Target: a chemotaxis protein from Oceanospirillaceae.

Target sequence: MNNAMKTLAEMLDVEHSTMPREALAEKVCEEAIDELVRINRMLAQCARDIDSSRSAFNQLEENTLALKASVNGIFDKFVLRVD

Starting minibinder sequence: MSEKEVKEKIKEIIEELKEVGEFIKKNEKKGKKPVPYYLQKYPELLASLIRLVLDVEDEEEFDKLFETILDGYKFAREVAKKLLKNSKKEKKKQ

This is the structural model for those sequences.
């Protein structure tokens, strides 16, 4: 029994004490691929969440700058200045 | 796919895994933000490697490749755990 295969089976919660080597290898590989696909999907979701948060922050900055400009414009009309 | 093509592809994937893994480690060490492309590339490459290793007939080569798979899987899990921890922190701040 390959020690790396046994270790990976244990990390993946694959029963390995009663399986022949070839069946165990196939099962461990299937489970590892499934887990890696789940990891990849999770990372993609995290990346999208980060991008969405960045976009929302950028929009807030633009809205804040526009509001400041509008407020300053009101003060100019009434000959009031805030430096 | 021929045995020669399988072995050539395996070599390519292992080299890419090394390059991507080193990039992820360097960015983490420097405290830089994760780069989504490389973080997703690593588990993708490793899954591709695993699919090819099942076609390897030589027992000694198979066993060596499984050691590489184990090391890569441990790394991928560690990276994912760290990213999940950071993601939870960012959501709480929102």

All structures and outcomes here are computed predictions, plausible but unverified by experiment.

## Variant 1

Problem: What does p.Pro43Ser/p.Lys93Asn do to the starting binder?

Solution: It is predicted to be neutral, so the starting binder remains the parent sequence. Binder Ser43 keeps proline's contact with target Leu36 but loses Ile39 and Asn40. Binder position 93 makes no lasting contact either way.

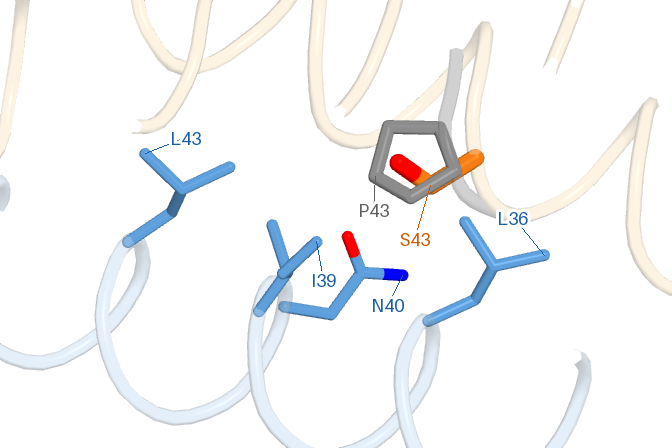
Binder p.Pro43Ser, old side chain gray and new orange, with target Leu36, Ile39, Asn40 and Leu43 in blue. Only one of the repeated predictions is pictured each time, with dashes for its possible hydrogen bonds; the text goes by what most predictions agree on, which may be fewer bonds.

## Variant 2

Problem: How does p.Lys74Tyr/p.Ala80Phe fare?

Solution: Computed binding goes down, and the pair is dropped. Binder Phe80 reaches beyond target Ile39 to Met42 and Leu43, while binder Tyr74 nearly loses lysine's contact with target Met11. Either bulky ring may fit poorly.

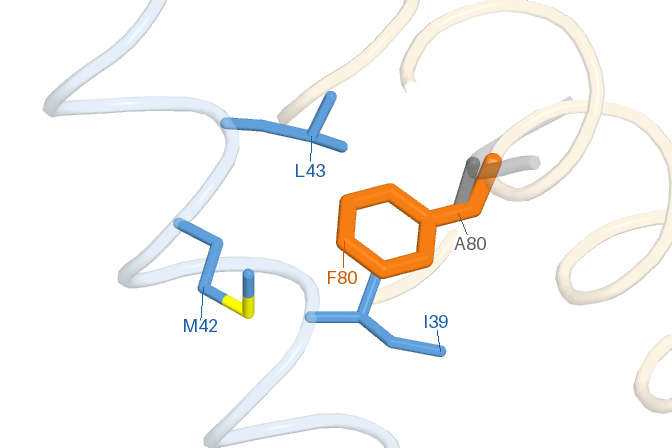
Binder p.Ala80Phe with target Ile39, Met42 and Leu43.

## Variant 3

Problem: What follows from p.Arg51Lys/p.Glu59Pro/p.Glu67Gln?

Solution: Computed binding holds level, and the parent sequence stays. Binder Lys51 and Gln67 preserve contacts with target Ile33 and Ala4, respectively. Binder Pro59 loses the salt bridge to target Arg21, suggesting that this bridge is dispensable.

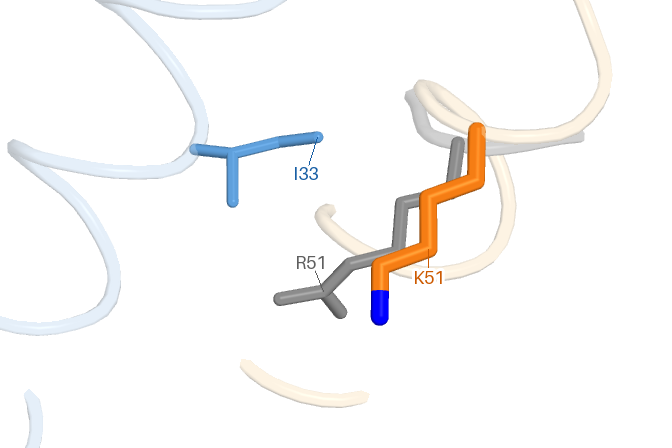
Binder p.Arg51Lys beside target Ile33.

## Variant 4

Problem: How does p.Ala47Ile/p.Ile50Leu affect the design?

Solution: It is predicted to improve binding and becomes the parent sequence. Binder Ile47 rests against target Ile33 and Leu36, which alanine only grazes. Binder Leu50 adds target Ala32 while keeping Cys29 and Ile33. Together they probably fill this hydrophobic stretch of helix more snugly.

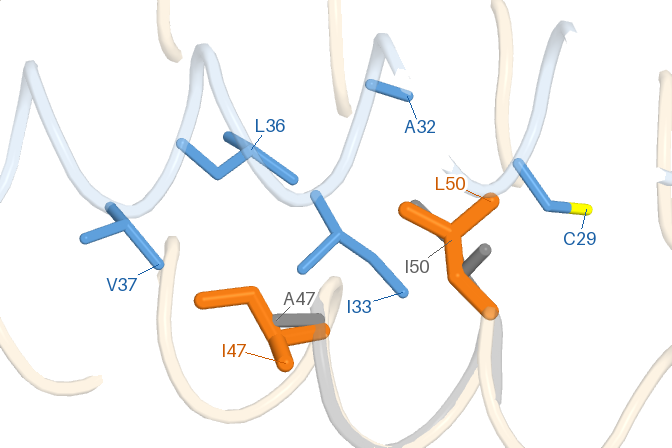
Binder p.Ala47Ile/p.Ile50Leu with target Cys29, Ala32, Ile33, Leu36 and Val37.

## Variant 5

Problem: What happens with p.Lys33Leu/p.Pro43Asn?

Solution: Computed binding goes up, and both mutations carry forward. Binder Leu33 removes a positive charge near target Arg54 and lies against that residue and Ile50. Binder Asn43 hydrogen-bonds to target Asn40, which proline's side chain cannot do. Reduced repulsion, the new bond or both may be responsible.

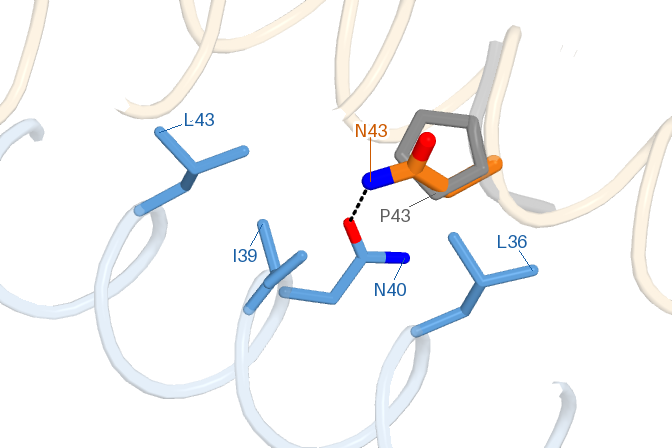
Binder p.Pro43Asn with target Leu36, Ile39, Asn40 and Leu43.

## Variant 6

Problem: What is the effect of p.Leu84Lys/p.Gln94Asn?

Solution: The pair is predicted to be neutral and is not kept. Binder Lys84 gives up leucine's contact with target Met42, apparently at little cost. The binder's terminal residue 94 stays free of lasting contacts.

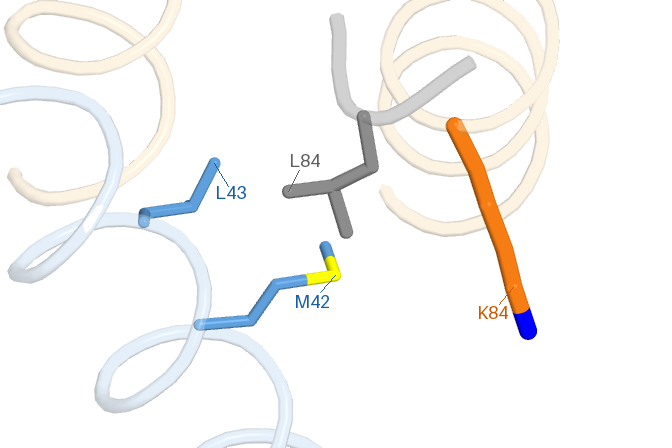
Binder p.Leu84Lys with target Met42 and Leu43.

## Variant 7

Problem: How does p.Ile47Leu/p.Leu50Ile/p.Leu84Lys compare with the parent sequence?

Solution: It is predicted to bind worse and is discarded. Binder Leu47 gains target Val37, but binder Ile50 and Lys84 lose target Ala32 and Met42, respectively. Since variant 6 tolerates that lysine, the altered side-chain branching at binder positions 47 and 50 is the likelier cause.

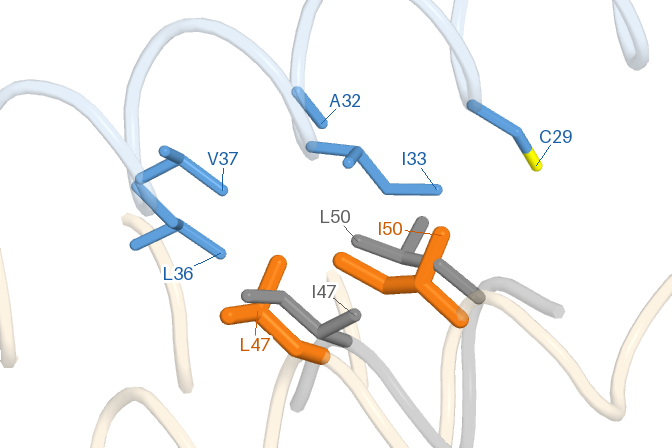
Binder p.Ile47Leu/p.Leu50Ile with target Cys29, Ala32, Ile33, Leu36 and Val37.

## Variant 8

Problem: What comes of shortening side chains with p.Leu39Val/p.Leu54Val/p.Glu67Asp?

Solution: Predicted binding is about the same, so the parent sequence stands. Binder Val39 still meets target Leu43, while binder Val54 keeps target Cys29 but loses Ala25 and Glu26. Binder Asp67 loosens from target Ala4. New contacts elsewhere may compensate.

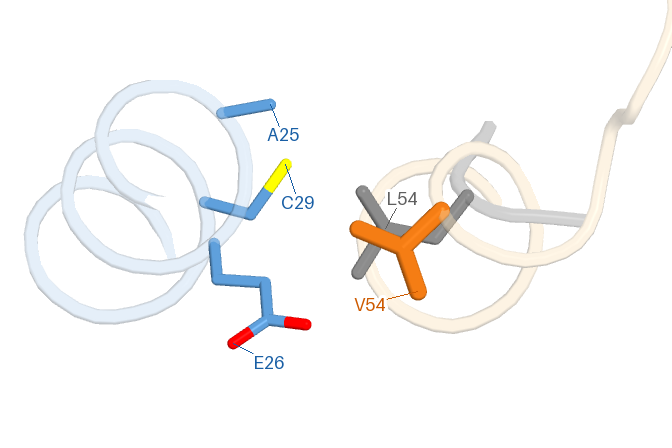
Binder p.Leu54Val with target Ala25, Glu26 and Cys29.

## Variant 9

Problem: How does p.Pro36Ile/p.Phe62Gln/p.Ala76Ser fare?

Solution: It is predicted to be beneficial and becomes the parent sequence. Where proline only brushes target Leu43, binder Ile36 covers target Leu43, Cys46 and Ala47. Binder Gln62 trades packing against target Met5 and Arg21 for a hydrogen bond to that arginine. Binder position 76 still just skims target Leu36, so the other mutations seem likelier contributors.

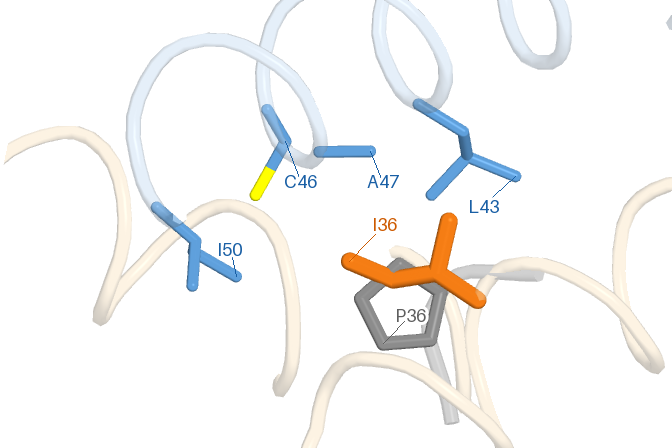
Binder p.Pro36Ile with target Leu43, Cys46, Ala47 and Ile50.

## Variant 10

Problem: What does p.Tyr37Ala/p.Ser87Ala do?

Solution: Computed binding hardly moves, and neither mutation is kept. Binder Tyr37 only grazes target Ala47, as binder Ser87 does target Cys46 and Asp49, so trimming them probably removes little.

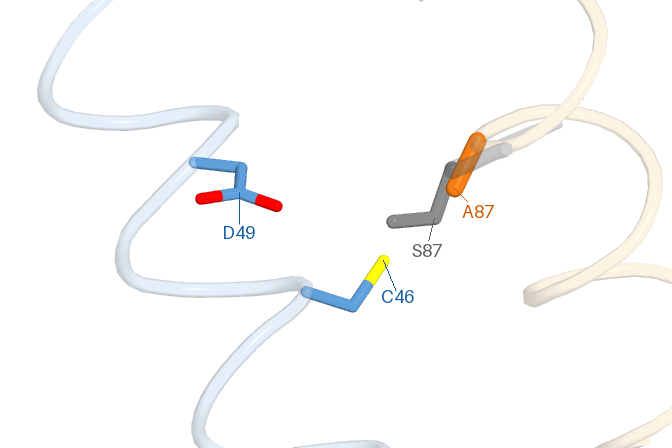
Binder p.Ser87Ala with target Cys46 and Asp49.

## Variant 11

Problem: What results from p.Glu61Phe/p.Ala80Ser/p.Lys91Val?

Solution: The set is predicted to be neutral and is left behind. Binder position 61 stays off the interface, while positions 80 and 91 make only glancing contacts before and after.

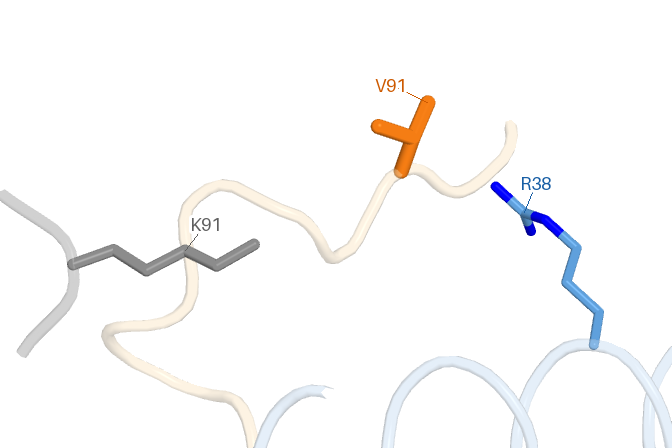
Binder p.Lys91Val with target Arg38, the old binder overlaid on the new pose.

## Variant 12

Problem: How does the binder respond to p.Arg77Lys/p.Ala80Ser?

Solution: It is predicted to bind about as well, and the parent sequence stays. Binder Lys77, positive like arginine, preserves the salt bridge to target Glu35. Binder Ser80, like alanine, only brushes the target.

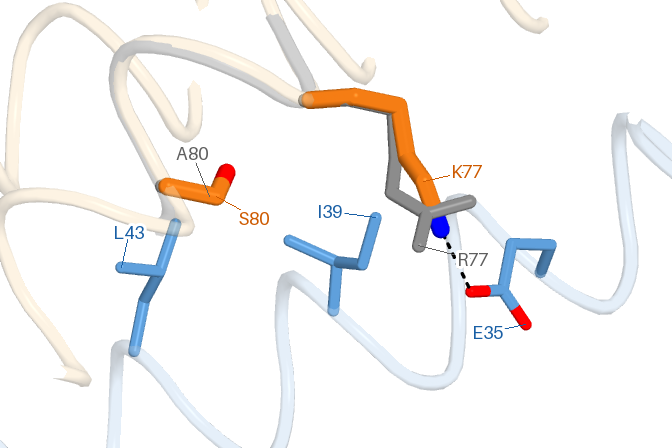
Binder p.Arg77Lys/p.Ala80Ser with target Glu35, Ile39 and Leu43.

## Variant 13

Problem: What follows from p.Glu67Tyr/p.Lys74Gln?

Solution: Computed binding stays level, so the pair is set aside. Binder positions 67 and 74 still contact target Ala4 and Met11, respectively, suggesting that neither needs its charge.

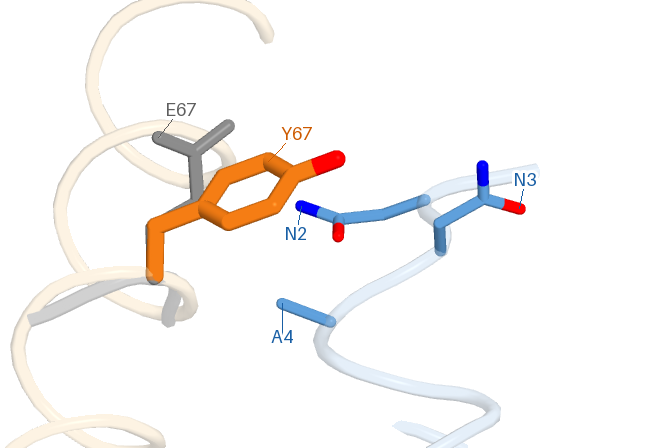
Binder p.Glu67Tyr with target Asn2, Asn3 and Ala4.

## Variant 14

Problem: What is the effect of p.Leu54Ile/p.Ile69Tyr/p.Lys91Val?

Solution: It is predicted to impair binding and is dropped. Binder Ile54 loses target Cys29, and binder Val91 makes no lasting contact. Binder Tyr69 reaches target Leu8, Ala32 and Leu36, but binder Tyr73 loses target Leu8 and Leu12. The added ring may disturb its neighbor's packing.

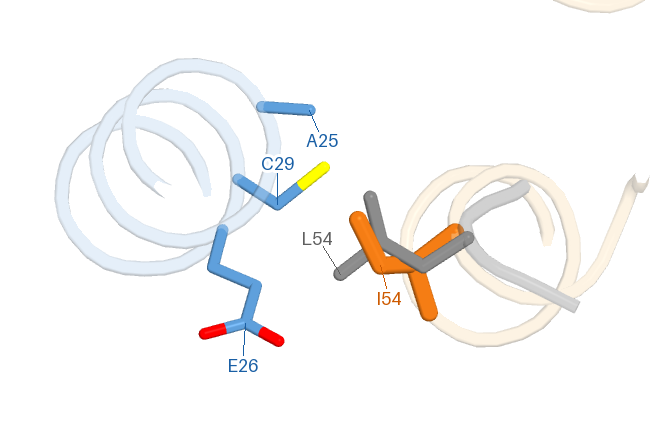
Binder p.Leu54Ile with target Ala25, Glu26 and Cys29.

## Variant 15

Problem: What happens with p.Val35Thr/p.Lys91Val?

Solution: The pair is predicted to be neutral and is not adopted. Neither new residue engages the target, and the old ones scarcely do. This suggests that binder Val91 is not behind the decline in variant 14.

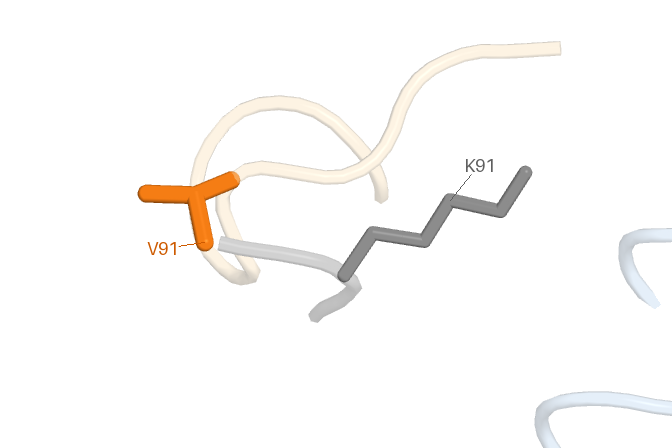
Binder p.Lys91Val, the old binder overlaid on the new pose, with no target residue near enough to draw.

## Variant 16

Problem: How does p.Ile47Tyr/p.Phe66Ile/p.Tyr73Leu fare?

Solution: Computed binding goes down, so the parent sequence stands. Binder Tyr47 loses target Leu36, and binder Ile66 loses target Ala25 and Cys29 while gaining Ala4. Binder Leu73 no longer reaches target Leu8, Leu12 or Glu35. The original aromatic rings probably span the target's helices better, though no mutation is isolated.

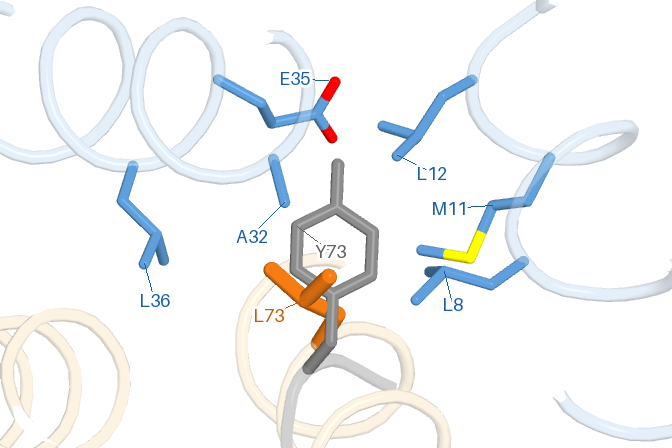
Binder p.Tyr73Leu with target Leu8, Met11, Leu12, Ala32, Glu35 and Leu36.

## Variant 17

Problem: What does p.Arg77Lys/p.Leu83Ala do?

Solution: Predicted binding is essentially unchanged, and neither mutation carries forward. Binder Lys77 again pairs with target Glu35. Binder Ala83 retains little of leucine's contact with target Leu43, which other binder residues may cover sufficiently.

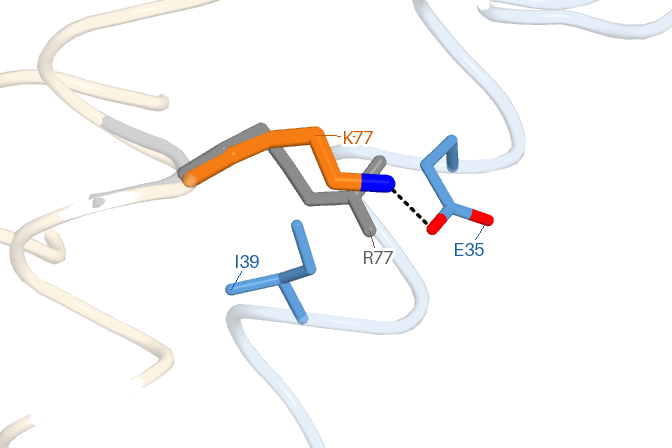
Binder p.Arg77Lys with target Glu35 and Ile39.

## Variant 18

Problem: What results from p.Lys74Leu/p.Arg77Asn?

Solution: Computed binding holds steady, and the parent sequence stays. Binder Leu74 maintains contact with target Met11. Binder Asn77 forfeits the salt bridge to target Glu35, which therefore appears optional.

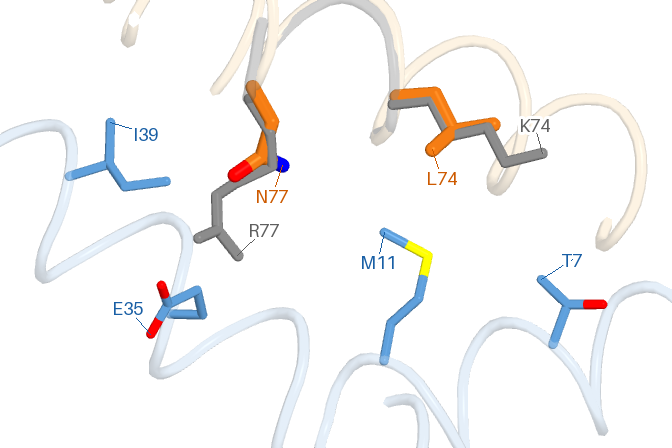
Binder p.Lys74Leu/p.Arg77Asn with target Thr7, Met11, Glu35 and Ile39.

## Variant 19

Problem: How does p.Ile47Phe/p.Leu54Phe/p.Leu70Lys affect the design?

Solution: It is predicted to be deleterious and is discarded. Each position keeps its partners, and binder Phe47 adds target Val37, so the contacts do not explain the result. The rings may crowd the interface, or binder Lys70 may bury a charge against target Ala4, Thr7 and Leu8.

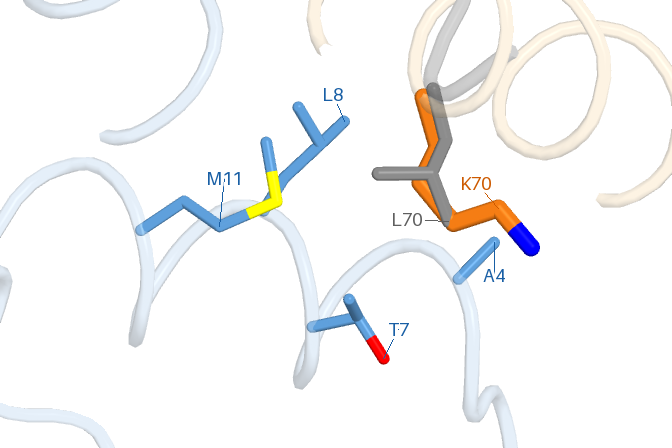
Binder p.Leu70Lys with target Ala4, Thr7, Leu8 and Met11.

## The resulting design

The best design is variant 9, which is predicted to bind far better than the start. It carries p.Lys33Leu/p.Pro36Ile/p.Pro43Asn/p.Ala47Ile/p.Ile50Leu/p.Phe62Gln/p.Ala76Ser.

Final sequence: MSEKEVKEKIKEIIEELKEVGEFIKKNEKKGKLPVIYYLQKYNELLISLLRLVLDVEDEEEQDKLFETILDGYKFSREVAKKLLKNSKKEKKKQ

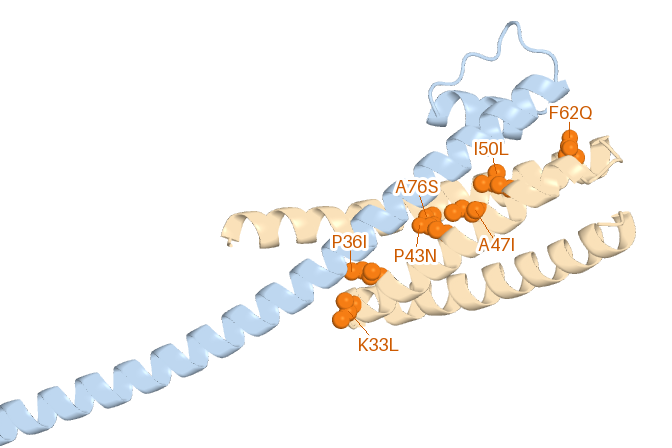
The final complex, target pale blue and binder pale orange, with side chains changed from the start as orange spheres.

## What this target wants

Along the binder's second helix, the predictions favor medium-sized aliphatic side chains. Binder Ile47, Leu50 and Leu54 cover the target from Ala25 to Leu36, while binder Leu33 and Ile36 cover target Leu43 to Ile50. On the third helix, they favor aromatic Phe66 and Tyr73 around nonpolar Leu70, facing the patch that includes target Met5, Leu8, Met11 and Cys29. These preferences are inferred from mutations made in groups.

The favored design also matches polar groups, with the amides of binder Asn43 and Gln62 hydrogen-bonding to target Asn40 and Arg21, respectively. The salt bridges from binder Glu59 and Arg77 each seem expendable, and binder positions 67, 83, 84 and 91 tolerate the substitutions in neutral variants.

The predictions disfavor combinations that put aromatic rings at binder positions 47, 54, 69, 74 or 80, remove them from 66 and 73, place lysine at 33 or 70, or swap the isomers at 47 and 50. They appear to reward a matching shape more than simply reaching additional target residues.